A phenylalanine on one strand of the target, a VOC domain-containing protein, lay beneath a cluster of nanobody side chains at the start of this design run. Structures and outcomes alike were computed, so every statement about binding here rests on how a predicted interface was rated, with nothing measured.

Target sequence: MPFKPAGYTTVSPYLIVDGASRTIDFLTRVLGATELRRFPDGQGKLMHSEVRIGDTVVMIADGAEGWPPIPAHVHVYVEDVDATFKLALESGATAVQEPTKKDDPDKRGGIKDAGGTTWWIATKVE

Starting nanobody: QVQLVESGGGLVQAGGSLRLSCAASGYVSEIFVMGWYRQAPGKERELVAGILLAYGPAYYADSVKGRFTISRDNAKNTVYLQMNSLKPEDTAVYYCAATYLEDPDYKYWGQGTQVTVSS

Residues are numbered sequentially along each chain, without an antibody numbering scheme. The phenylalanine, target Phe39, was covered by the binder's Phe32 and Val33 from CDR1 and Thr99, Leu101 and Pro104 from CDR3. CDR2 lay across the target's Tyr14, Met47 and His48 and reached the loop bearing Trp67. Each variant was built on the best design so far, called the current lead, and compared with it.

The first variant, F32K+A58P, ranked far worse than the starting design. In CDR1, Phe32 had rested against the target's Phe39 and His48, while Ala58 in CDR2 only grazed target Ala64. The variant could not be placed reliably on the target. Trading an aromatic ring for a charged chain may have spoiled a ring-lined patch, and proline may have strained CDR2, but the two effects could not be separated.

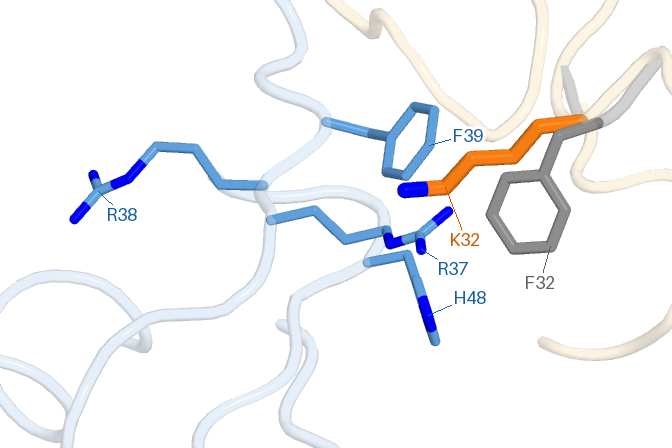
F32K laid onto the earlier design's pose near target Arg37, Phe39 and His48, with the old side chain gray, the new one orange and target residues blue. Here and below, any dashes link polar atoms that lie close in one sampled model; the description keeps to bonds found in a majority of the models.

Y55I+P57F, both in CDR2, was expected to be a much weaker binder. Tyr55 had leaned on the target's Tyr14, and Pro57 on its Trp67. No dependable pose emerged for the variant. Either the loss of a ring at 55 or the extra bulk at 57 could have been responsible.

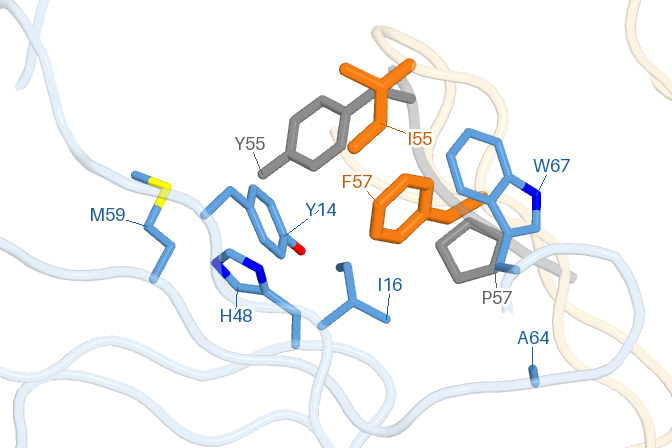
Y55I+P57F, with target Tyr14, His48, Ala64 and Trp67.

The single CDR2 replacement L52F was expected to reduce affinity sharply. Leu52 had fitted against the target's Met47 and His48, whereas phenylalanine left the binding mode uncertain. Both side chains are hydrophobic, so the difficulty was probably shape: a broad, rigid ring may not fit where a branched chain did.

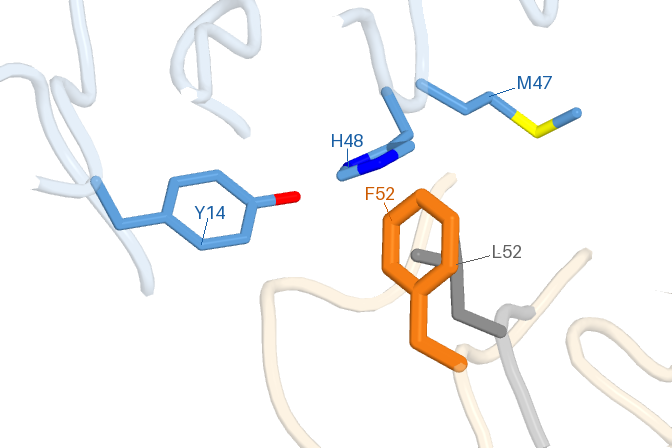
L52F, with target Tyr14, Met47 and His48.

V33G, in CDR1, also ranked far worse. Val33 had formed part of the cover over target Phe39, and without it the complex could not be modelled with confidence. Glycine removes the side chain and loosens the backbone, and either effect could have unsettled that cover.

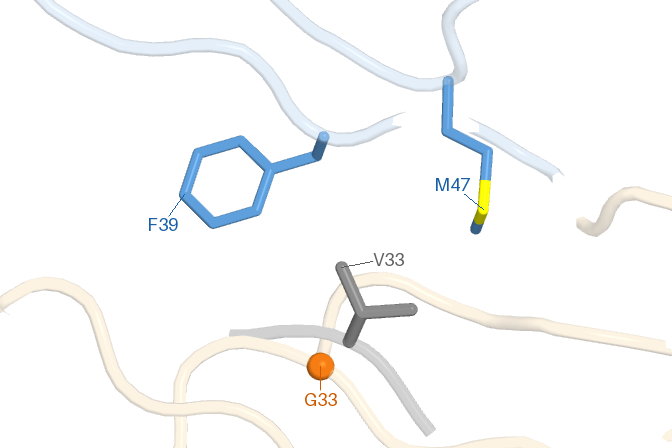
V33G, with target Phe39 and Met47.

In CDR3, E102D was expected to enhance affinity, and it became the current lead. Glu102 had only brushed the target's Arg37, and Asp102 did the same. The replacement kept the negative charge on a shorter side chain, but the contacts did not explain the gain.

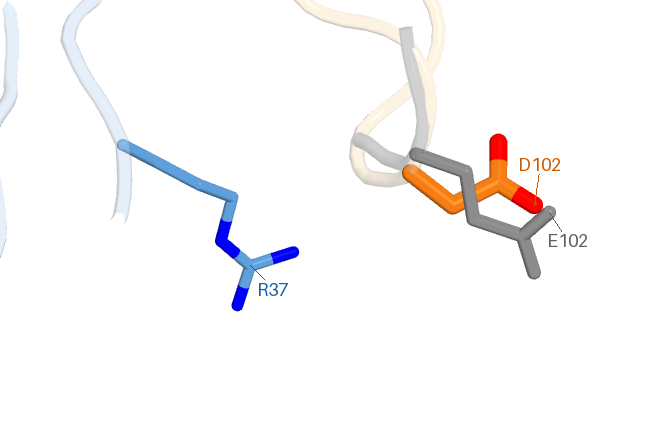
E102D, with target Arg37.

P57V was expected to be a much stronger binder than that lead. Where the CDR2 proline had met only target Trp67, valine met both Gly66 and Trp67, and the binder's Tyr59 gained a hydrogen bond to Trp67. A compact, branched hydrocarbon seemed to seat this target loop well, perhaps helped by release of proline's backbone constraint. Val57 was carried forward together with Asp102.

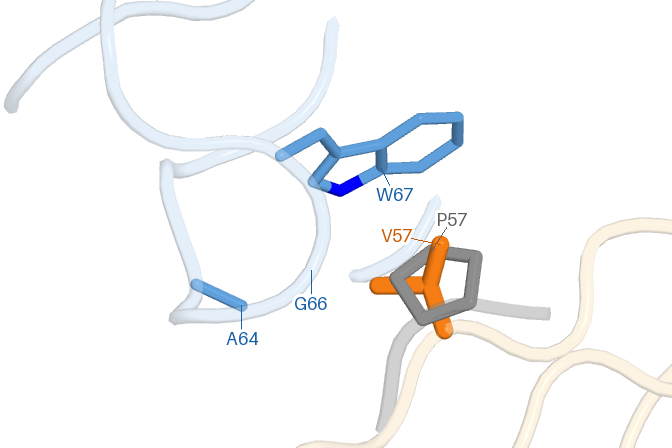
P57V, with target Ala64, Gly66 and Trp67.

Nearby in CDR2, Y59H ranked worse. Tyr59 had lain against the target's Met47, Asp62 and Ala64, with hydrogen bonds to Trp67 and to the backbone of Asp62. Histidine retained the contacts with Met47 and Ala64 but lost the rest. Its smaller ring probably could not reach the partners available to tyrosine's hydroxyl.

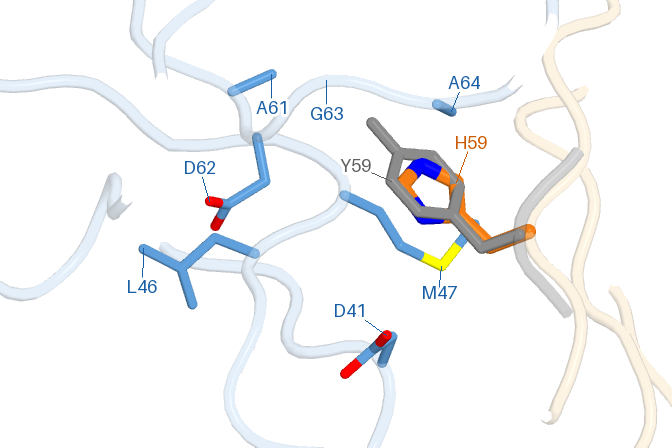
Y59H, with target Met47, Asp62 and Ala64.

A large reduction in affinity was expected for P104L in CDR3. Leucine kept proline's contact with target Phe39 and added one with Arg37. Elsewhere, however, the binder's Phe32 came away from Phe39, Val33 from Met47, and Leu101 no longer lay against Arg37. Proline may have held the loop in a shape that suited its neighbors, so one new contact came at the expense of the surrounding fit.

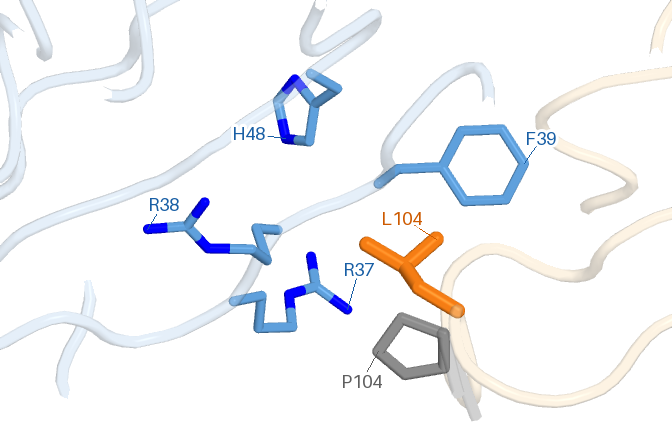
P104L, with target Arg37, Phe39 and His48.

V57F+A58P ranked far below the current lead. Phe57 touched target Trp67 but no longer Gly66, while Pro58 met Trp67 where alanine had skimmed Ala64. The binder's Leu52 and Tyr55 lost their hold on Trp67, and Tyr59 exchanged its hydrogen bond to that residue for one to the target's Met47 backbone. The pair appeared to disturb the arrangement around the tryptophan, though neither replacement could be blamed alone.

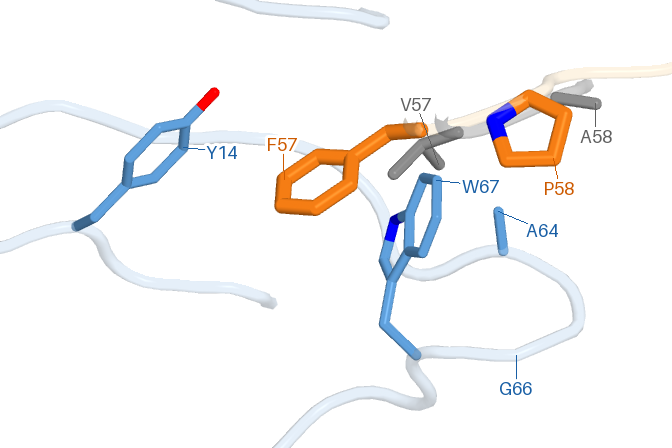
V57F+A58P, with target Tyr14, Ala64, Gly66 and Trp67.

With V57S, the nanobody was expected to be a far weaker binder. Serine still reached target Trp67 but not Gly66. The binder's Leu52 also parted from Trp67, and Tyr59 lost its hydrogen bond there. A small polar side chain probably offered too little hydrophobic surface to keep the tryptophan in place.

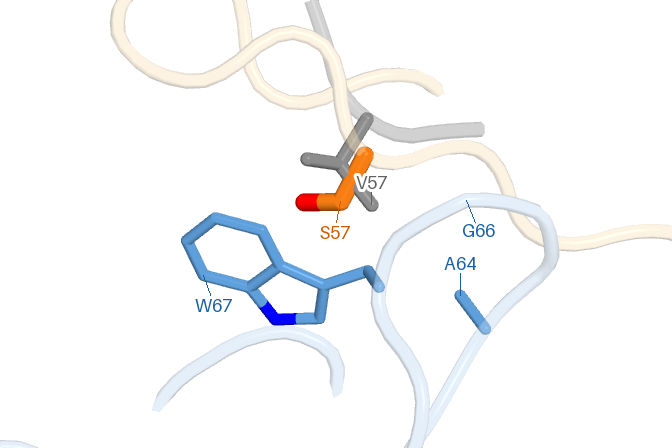
V57S, with target Ala64, Gly66 and Trp67.

V57W was expected to reduce affinity greatly as well. The large ring gave up target Gly66, kept Trp67 and extended to Tyr14 and Ile16. Meanwhile the binder's Leu52 and Tyr55 lost contact with Trp67, and the hydrogen bond from Tyr59 to it disappeared. The added bulk seemed to displace the neighbors' interactions.

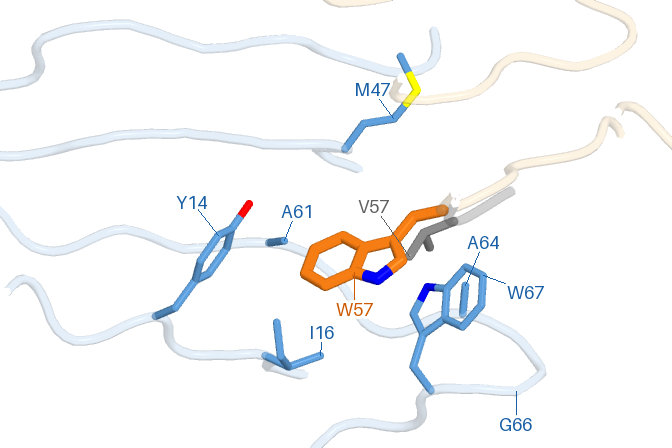
V57W, with target Tyr14, Ile16, Gly66 and Trp67.

V57T ranked much worse too. Threonine has nearly valine's shape, with a hydroxyl in place of one methyl group, yet it repeated serine's losses: its own contact with target Gly66, and the links from binder Leu52 and Tyr59 to Trp67. Taken together, the variants suggested that position 57 needed both valine's size and its wholly nonpolar surface. Val57 stayed.

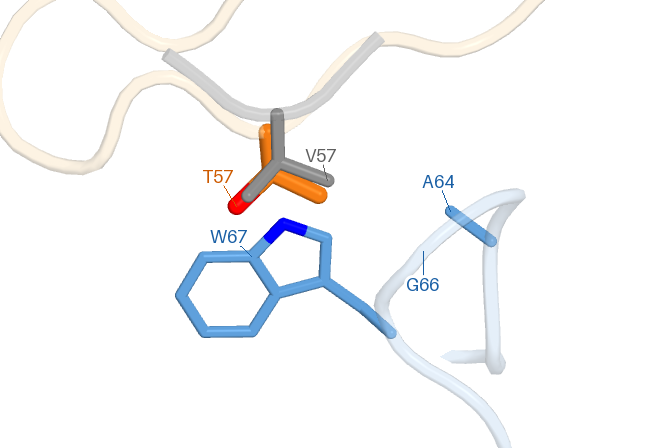
V57T, with target Ala64, Gly66 and Trp67.

The CDR3 pair T99I+L101Y was expected to be a stronger binder and took over as the current lead. Ile99 rested on target Phe39, as threonine had. Tyr101 kept leucine's contact and backbone hydrogen bond with target Arg37 and let go of Phe39, but it now lay against Glu50 and hydrogen-bonded to Tyr8 and Glu50. In the framework, the binder's own Asp62 gained a backbone hydrogen bond to target Gln43. Isoleucine plausibly suited the aromatic ring, and tyrosine the polar groups beside it, but neither replacement was tested alone.

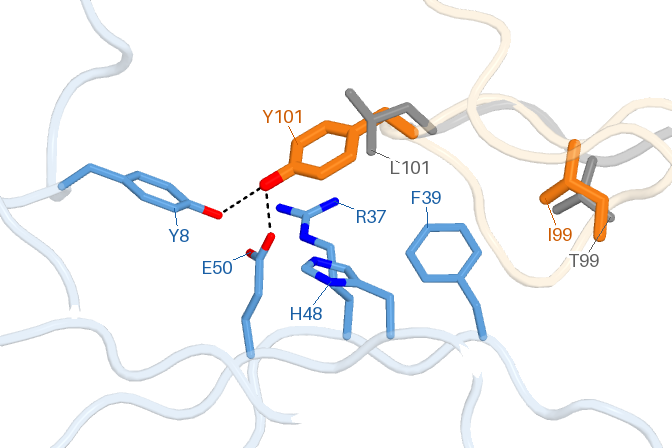
T99I+L101Y, with target Tyr8, Arg37, Phe39 and Glu50.

V28I+I31V ranked about level with the new lead and was not kept. Neither CDR1 position made lasting contact with the target before or after, so these conservative exchanges had little to act on.

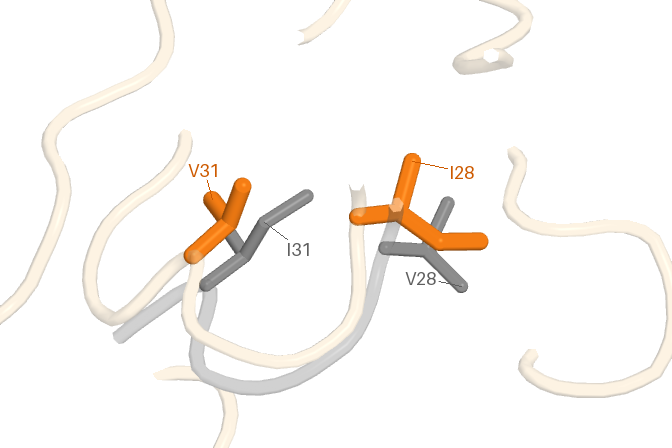
V28I+I31V, with no target residue close enough to be drawn.

On its own, I31V was expected to leave affinity essentially unchanged. Valine, like isoleucine, stayed clear of the target, and the lead was retained.

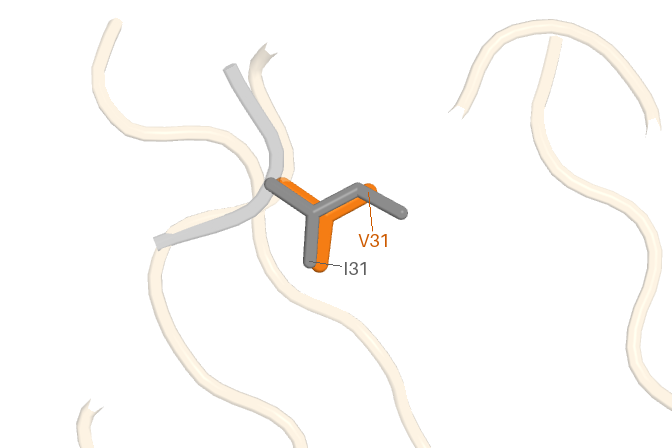
I31V, with no target residue near enough to appear.

S29D+Y106E, in CDR1 and CDR3 respectively, was expected to bind about as well as the current lead. The pair added negative charge and removed a ring, but neither position engaged the target steadily in either form. It was not adopted.

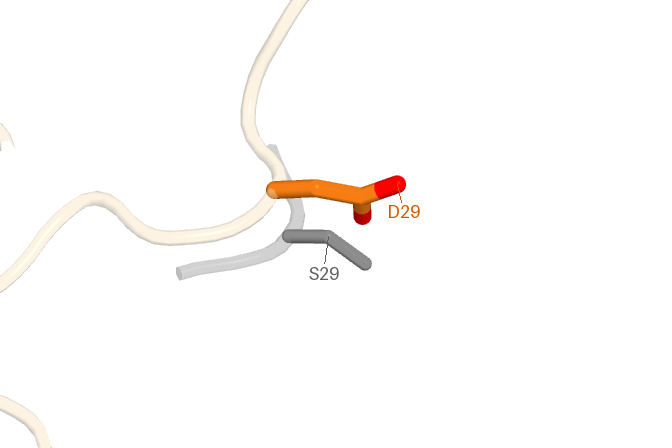
S29D, with no target residue within drawing range.

V28I alone made no real difference to the ranking and was set aside. The slightly larger CDR1 side chain still found no steady partner on the target, in keeping with the earlier paired variant.

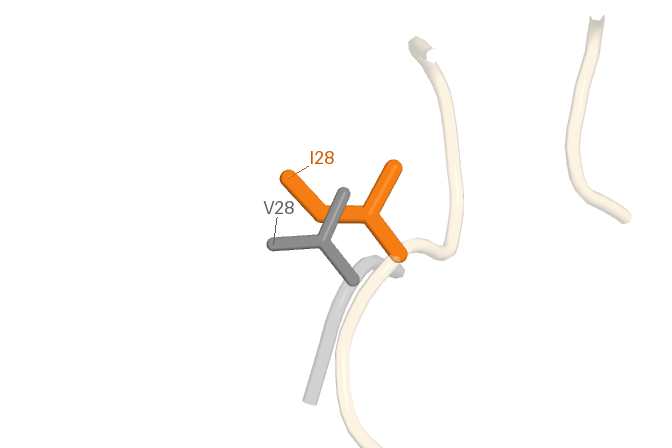
V28I, with no target residue close enough to show.

G50Q+Y101R was expected to reduce affinity. In CDR2, Gly50 had scarcely met target Met47, whereas glutamine lay against it and hydrogen-bonded to the backbone of target Asp41. Around it, the binder's Leu47 moved from target Asp41 to Gln43, and Tyr59 shifted its packing from target Asp62 to Asp41. In CDR3, Arg101 kept the contact and backbone hydrogen bond with target Arg37 but lost the interactions with Tyr8 and Glu50, and it brought a positive charge close to that of Arg37. Those losses and the repulsion offered a likely explanation, although the rearrangement around Gln50 may also have contributed.

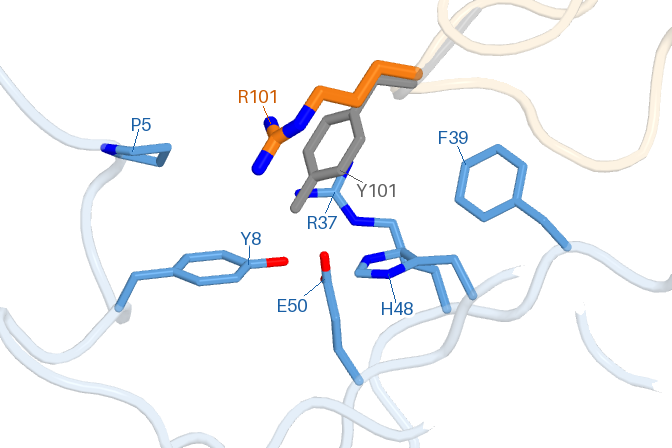
Y101R, with target Tyr8, Arg37, Phe39 and Glu50.

The best design overall therefore carried P57V+T99I+L101Y+E102D. It ranked far better than the start, and its interface was predicted with confidence.

Final nanobody: QVQLVESGGGLVQAGGSLRLSCAASGYVSEIFVMGWYRQAPGKERELVAGILLAYGVAYYADSVKGRFTISRDNAKNTVYLQMNSLKPEDTAVYYCAAIYYDDPDYKYWGQGTQVTVSS

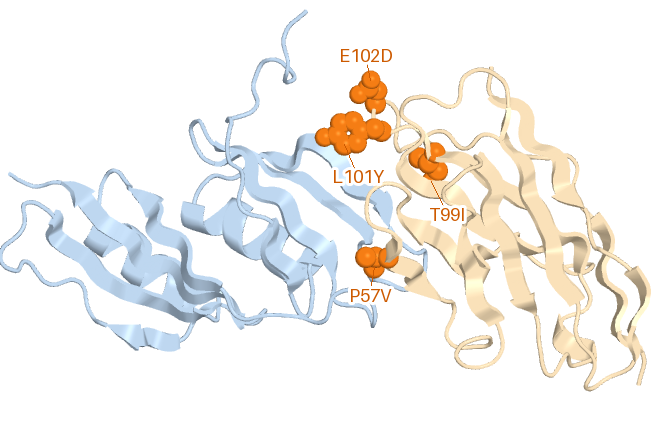
The whole final complex, with the target pale blue, the binder pale orange and side chains that differ from the start as orange spheres.

The predictions favored a binder that fitted closely around two aromatic residues of the target. Over Phe39, they favored a nonpolar cover made of the binder's Phe32, Val33, Ile99 and Pro104. Around Trp67 and the adjoining Met47 and Tyr14, they favored leucine at binder position 52, tyrosine at 55, a compact nonpolar valine at 57, and a tyrosine at 59 long enough to form hydrogen bonds. At the polar edge formed by the target's Tyr8, Arg37 and Glu50, they favored tyrosine at 101, judged together with Ile99, and aspartate over glutamate at 102.

The models argued against extra bulk at binder positions 52, 57 and 104, polar side chains at 57, and smaller residues at 33 or 59. Positive charge at 32 or 101 was also suspect, though seen only in paired replacements. The changes tried at 28, 29, 31 and 106, away from the interface, offered no predicted advantage.